# Tuning a nanobody against a STAS/SEC14 domain-containing protein

The starting design is a 124-residue nanobody that sits across loops and helices of a STAS/SEC14 domain-containing protein from Cytophagales. All structures and binding outcomes here are computed, and none comes from an assay.

Target: MPVTTINYRNKDIVLVDYTQCKTKEEMIDTIRLTAQVFKATPGKILTLSDFTGTFGSKEFMDESKKLSVEIFRAKTEKAAVIGITGVKKVLLKSFNAFSINKIPFETKEEALEYLVAE

Starting nanobody: EVQLVESGGGLVQPGGSLRLSCAASGRTFGVNVMGWYRQAPGKGRELVAGIDAGSGFTGYADSVKGRFTISRDNAKNTLYLQMNSLRPEDTAVYYCAFQLTDRSTPYPKDYIYWGQGTLVTVSS

Numbering is sequential along each chain, not an antibody scheme. The binder's Val33, Tyr37 and Leu47 gather around target Val87. In CDR2, Phe57 lies against a hydrophobic patch of target Met61, Phe95 and Phe98, beside Ser94. CDR3 reaches the target's loops at Gln20, Cys21, Gly53 and Thr85, and its Asp110 forms a salt bridge with target Lys88.

Each round mutates the binder and compares it with the reference, meaning the best design so far.

## CDR1 and the surface around target Val87

Round 1 changes Val31 to Ile, at a CDR1 position with no steady target contact. The mutation likely leaves complex formation unaffected and is not kept. Ile31 finds no lasting partner either, so its extra carbon presumably has nothing to bury against.

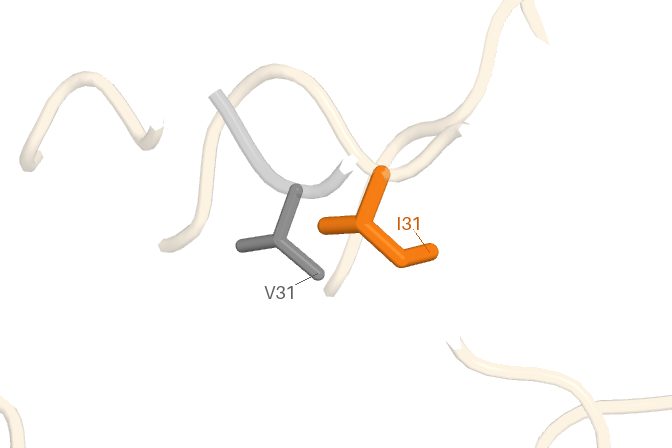
Val31 to Ile, with the old side chain gray and the new one orange; target residues, blue in these close-ups, are too distant to draw here. Here and below, any dashes link polar atoms that lie close in one sampled model; the text follows the consensus of the predictions, so the two can differ.

Round 2 takes Val33, which rests on target Val87 and Lys88, to Ala. In summary, the prediction is a neutral change, and the reference stands. Ala33 still touches target Val87, which may be enough here.

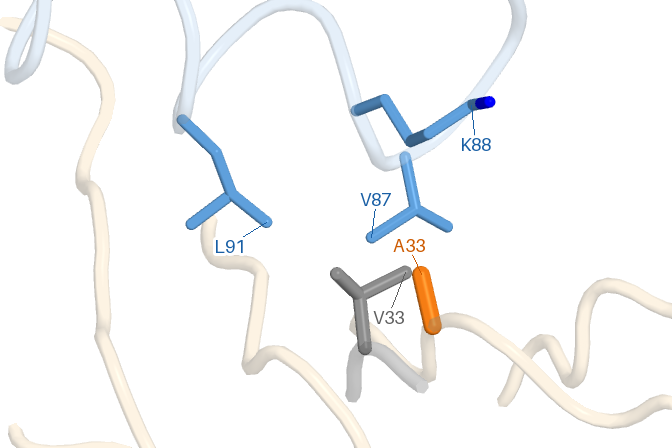
Val33 to Ala, with target Val87, Lys88 and Leu91.

Round 3 combines Gly50 to Leu in CDR2 with Thr101 to Pro in CDR3. Gly50 grazes target Val87, Val90 and Leu91, while Thr101 lies against target Gly53. Modelling places the pair far below the reference, with no reliable binding arrangement. Leucine may crowd a close approach, or proline may distort CDR3; the pairing cannot separate these.

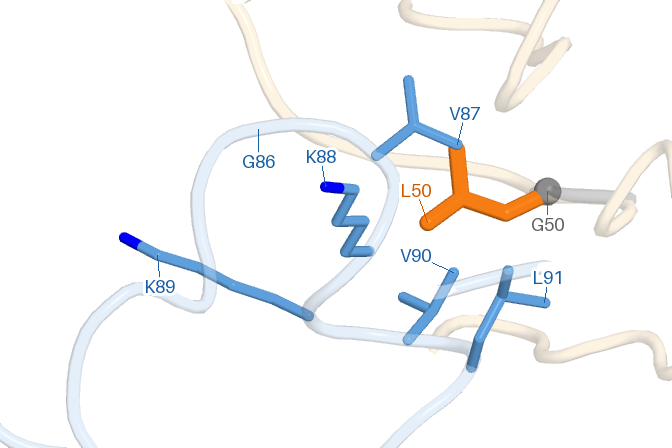
Gly50 to Leu, laid onto the earlier design's pose, with target Gly86 through Leu91.

## CDR3 and the target's loops

Round 4 changes Thr101 to Ile and Ile112 to Glu. Thr101 contacts target Gly53, and Ile112 only brushes target Gly86. Together they likely favor complex formation by a wide margin, and this becomes the reference.

Ile101 stays on target Gly53. Glu112 settles against target Gly86 and Val87 and hydrogen bonds to the latter's backbone. Binder Tyr107 gains contacts with target Thr19 and Asp50, while Gln99 loses its bond to target Val87, and Asp110 loses its links to target Thr85 and Lys88. Plausibly the carboxylate satisfies an exposed backbone NH while isoleucine covers a flat stretch of loop, but neither mutation is tested alone.

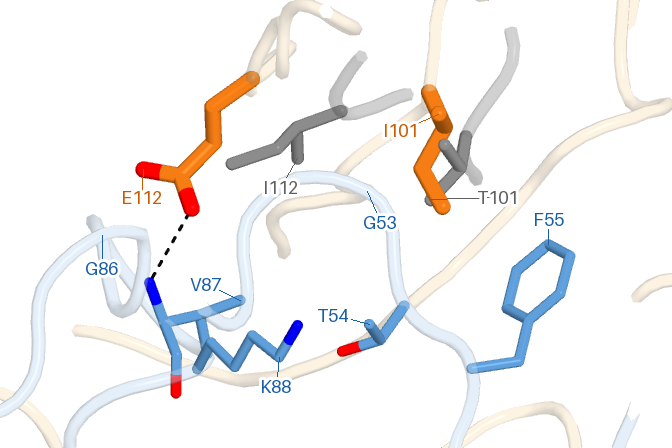
Thr101 to Ile and Ile112 to Glu, with target Gly53 through Phe55 and Gly86 through Lys88.

Round 5 pairs Gly35 to Ala with Arg103 to Tyr. Gly35, in CDR1, just reaches target Val87. Arg103 hydrogen bonds to the backbone of target Gly53 and sits near the like charge of target Lys22. The predicted result is a large setback.

The nanobody adopts a different pose, with Ala35 skimming target Val87 and Val90, and Tyr103 skimming target Lys24, Phe55 and Ser57. Losing arginine's backbone bond could explain this, as could adding a methyl at position 35.

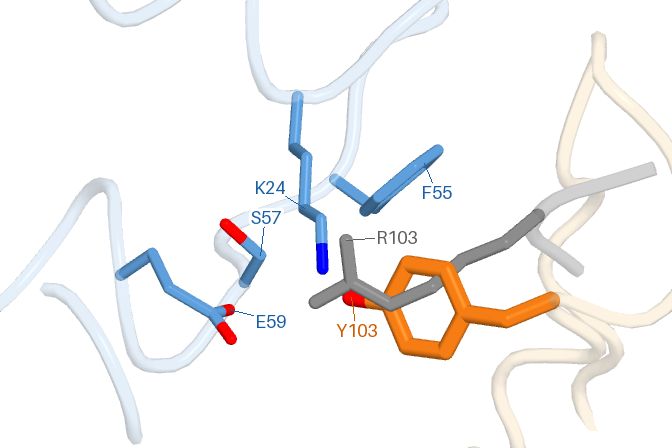
Arg103 to Tyr, with the old binder laid onto the new pose, near target Lys24, Phe55, Ser57 and Glu59.

Round 6 changes only Arg103 to Asp, reversing the charge of the residue that bonds to target Gly53 and neighbors target Lys22. Computationally it lands far below the reference, and no convincing pose emerges. An acid might seem a good match for that lysine, but arginine's reach and hydrogen bond donors apparently matter more. Aspartate is short and cannot donate to a backbone carbonyl.

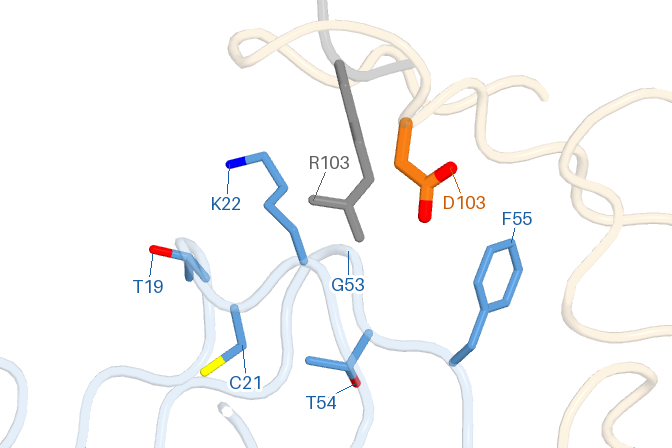
Arg103 to Asp, laid onto the earlier design's pose, with target Thr19, Cys21, Lys22 and Gly53 through Phe55.

## CDR2, CDR1 and the target's hydrophobic faces

Round 7 changes Gly54 to Pro and Phe57 to Ile. Gly54 lightly touches target Gly56, and Phe57 covers target Met61, Leu91, Ser94 and Phe95. The pair likely disfavors complex formation strongly.

Pro54 has no steady contact, Ile57 moves onto target Ser57 and Lys58, and binder Tyr107 loses target Thr19 and Asp50. Isoleucine may be too short to replace the ring on the hydrophobic patch, though proline could also be reshaping the loop.

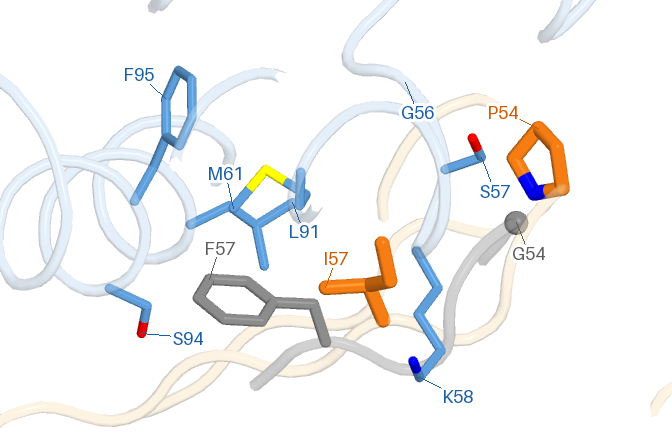
Phe57 to Ile and Gly54 to Pro, with target Gly56, Ser57, Lys58, Met61, Leu91, Ser94 and Phe95.

Round 8 makes two CDR1 mutations, Asn32 to Ser and Gly35 to Ile. Asn32 has glancing contacts with target Thr54, Phe55 and Lys88, as Gly35 does with target Val87. Overall, a major setback is predicted, without a dependable pose. I suspect there is little room for a side chain at 35, which would also fit round 5, but the serine may contribute.

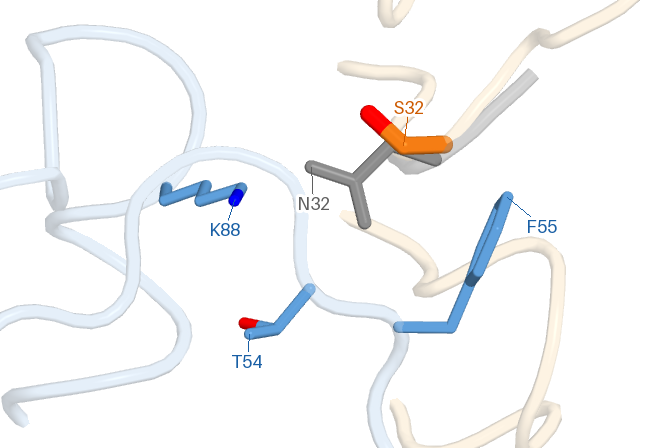
Asn32 to Ser, with target Thr54, Phe55 and Lys88.

## CDR3 and the residues beneath the loops

Round 9 changes Tyr111, a CDR3 residue without steady target contact, to Lys. Modelling puts it above the reference, so it is carried forward.

Lys111 makes no steady contact either. Elsewhere, Ile101 adds target Thr54, Asp110 hydrogen bonds to the backbone of target Gly53, and Phe57 lets go of target Leu91. The effect looks indirect, perhaps through how CDR3 sits; the contacts do not settle why.

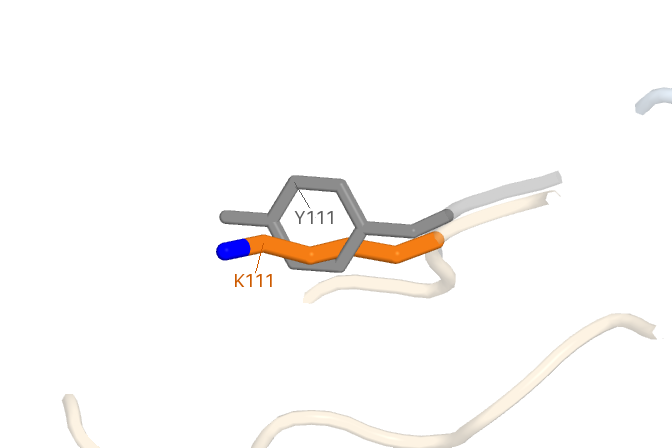
Tyr111 to Lys, with no target residue close enough to draw.

Round 10 combines Gly50 to Met with Tyr107 to Gly. Gly50 sits lightly against target Val87, Val90 and Leu91. Tyr107 contacts target Thr19, Asp50 and Thr52, hydrogen bonding to the last two. Complex formation is likely much less favorable, and the pose is unresolved. Bulk at 50 may obstruct the approach, as suspected in round 3, while glycine at 107 removes contacts and could loosen CDR3.

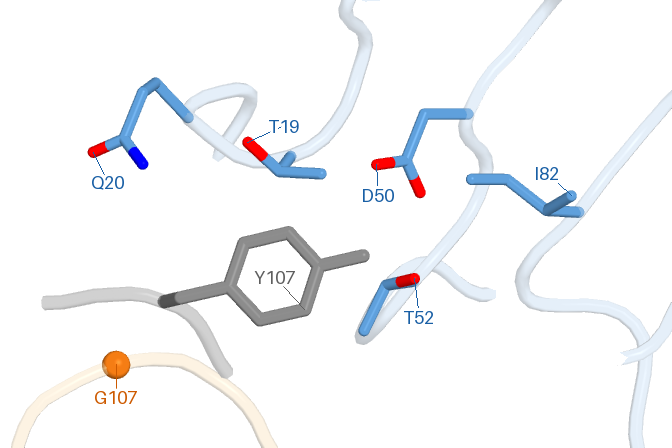
Tyr107 to Gly, with target Thr19, Gln20, Asp50, Thr52 and Ile82.

Round 11 changes Gly35 to Arg and Gly59 to Leu. Gly35 borders target Val87, and Gly59, in CDR2, grazes target Val90, Leu91 and Ser94. This amounts to a large predicted setback, with no trustworthy pose. The glycines may provide clearance for the target's helix, so filling either space could push the partners apart.

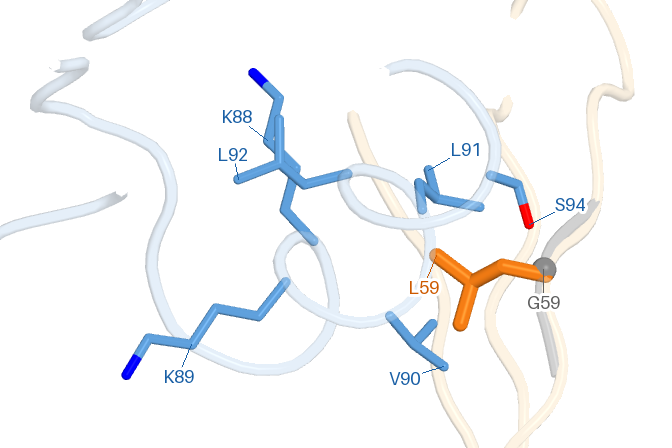
Gly59 to Leu, laid onto the earlier design's pose, with target Lys88 through Leu92 and Ser94.

## Positions around the target's Gly53 loop and Val87 helix

Round 12 changes Gly54, in faint contact with target Gly56, to Asn. The computed comparison places it below the reference.

Asn54 only brushes target Phe55 and Gly56. Asp110 regains its salt bridge to target Lys88, but Leu47 loses target Lys89 and Ile101 loses target Thr54. Given the proline variant too, this turn may prefer glycine's small size and flexibility.

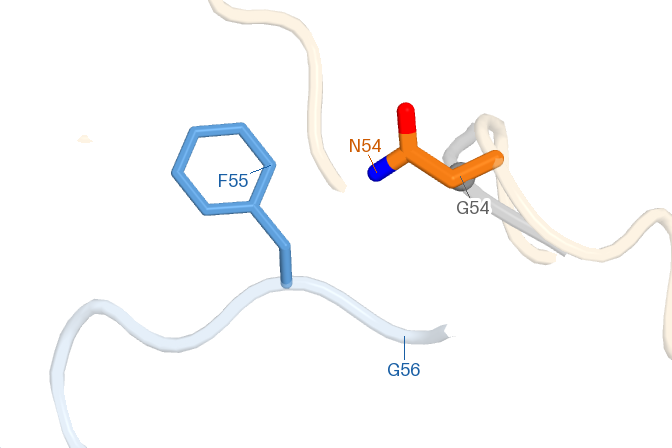
Gly54 to Asn, with target Phe55 and Gly56.

Round 13 revisits Val33 to Ala, with Val33 now touching target Val87, Lys88 and Leu91. Complex formation is likely about unchanged, so valine stays.

Ala33 keeps only target Lys88, and Glu112 no longer rests against target Val87. However, Asn32 picks up target Lys88, Phe57 recovers target Leu91, and Gln99 gains a hydrogen bond to target Thr85. These gains may offset the smaller side chain.

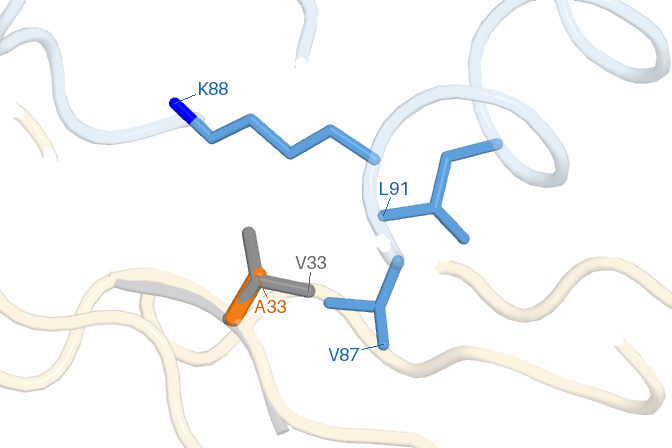
Val33 to Ala in the current reference, with target Val87, Lys88 and Leu91.

Round 14 pairs Gln99 to Ala with Arg103 to Asp. Gln99 hydrogen bonds to the backbone of target Thr85. Arg103 bonds to the backbones of target Thr19, Cys21 and Gly53, still near target Lys22. The prediction comes out as a severe setback, with no credible pose. Aspartate alone did comparable damage in round 6, so this says little about Gln99.

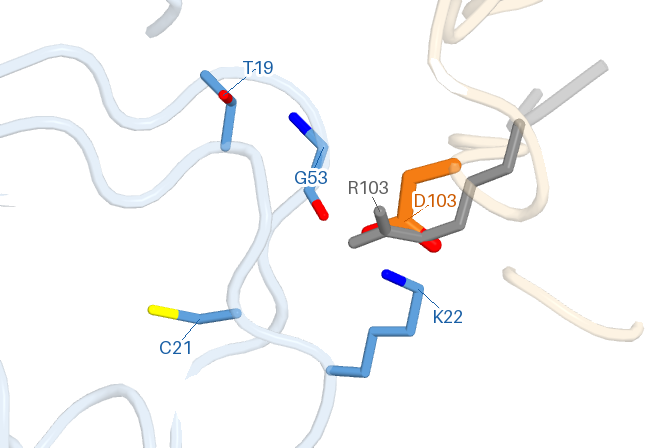
Arg103 to Asp, laid onto the earlier design's pose, with target Thr19, Cys21, Lys22 and Gly53.

Round 15 changes Ser55 to Thr in CDR2 and Pro108 to Leu in CDR3. Ser55 touches target Ser57, while Pro108 nestles against target Thr19, Thr52 and Gly53. Modelled against the target, the variant falls well below the reference.

Thr55 spreads onto target Gly56, Ser57 and Met61, but Leu108 has no steady contact. Asp52 loses its bond to target Gly56, and Arg103 loses its bond to target Cys21 and moves away from target Lys22. Asp110's salt bridge to target Lys88 returns. Proline may be holding CDR3 in shape, although threonine could share the responsibility.

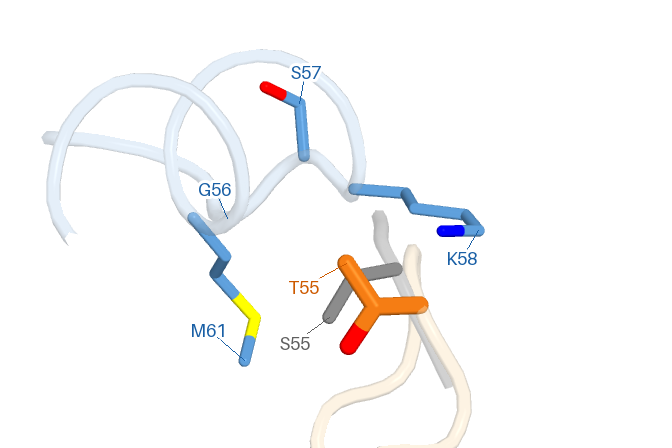
Ser55 to Thr, with target Gly56, Ser57, Lys58 and Met61.

Round 16 makes two CDR3 mutations, Thr105 to Val and Tyr107 to Asn. Thr105 has no steady contact. Tyr107 lies against target Thr19 and hydrogen bonds to target Asp50 and Thr52. The pair likely favors complex formation and becomes the reference.

Val105 remains without a steady partner, while Asn107 hydrogen bonds to target Gln20. Leu47 gains target Gly86, Phe57 regains target Leu91, and Tyr60's backbone bonds to target Ser94. Asp52 loses its bond to target Gly56, Ile101 leaves target Thr54, and Arg103 draws away from target Lys22. A smaller polar residue may let the nanobody seat better, though valine's share is unknown. Either way, the tyrosine's contacts appear replaceable.

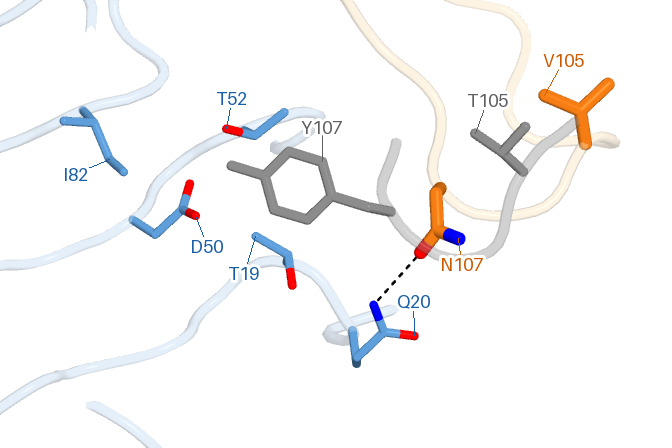
Tyr107 to Asn and Thr105 to Val, with target Thr19, Gln20, Asp50, Thr52 and Ile82.

## The resulting interface

The best design overall is the one from round 16. It carries Thr101 to Ile, Thr105 to Val, Tyr107 to Asn, Tyr111 to Lys and Ile112 to Glu, all in CDR3. It is predicted to bind far better than the start, with a confidently modelled interface.

Final nanobody: EVQLVESGGGLVQPGGSLRLSCAASGRTFGVNVMGWYRQAPGKGRELVAGIDAGSGFTGYADSVKGRFTISRDNAKNTLYLQMNSLRPEDTAVYYCAFQLIDRSVPNPKDKEYWGQGTLVTVSS

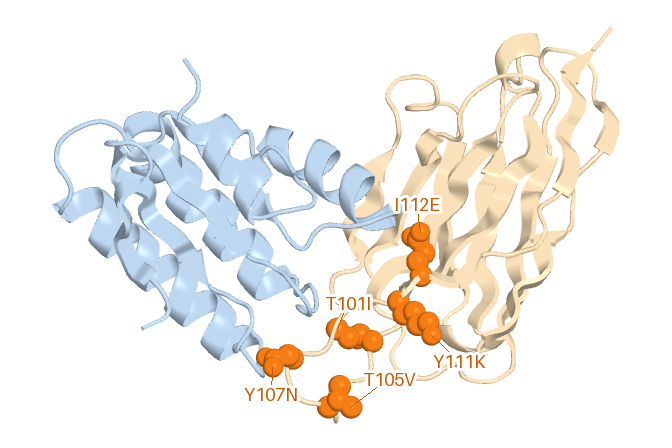
The whole final complex, with the target pale blue, the binder pale orange and side chains that differ from the start as orange spheres.

The predictions favor hydrophobic cover on the target's helices. Binder Tyr37 and Leu47 surround target Val87, with either valine or alanine tolerated at 33. Aromatic Phe57 spans target Met61, Leu91, Phe95 and Phe98.

Along the target's loops, they favor side chains that bond to exposed backbone: Arg103 to target Gly53, Gln99 to target Thr85 and Glu112 to target Val87. Arg103 has the clearest support. The preferred design also has hydrophobic Ile101 on target Gly53 and Phe55, polar Asn107 at target Gln20, and lysine at 111. Asp110 pairs with target Lys88, but that salt bridge appears in poorer variants too and is a weak guide.

The predictions argue against an acid at binder position 103 and against replacing Gly54. They also suggest keeping Phe57 and Pro108 and avoiding added bulk at Gly35, Gly50 and Gly59, although that evidence comes entirely from paired mutations.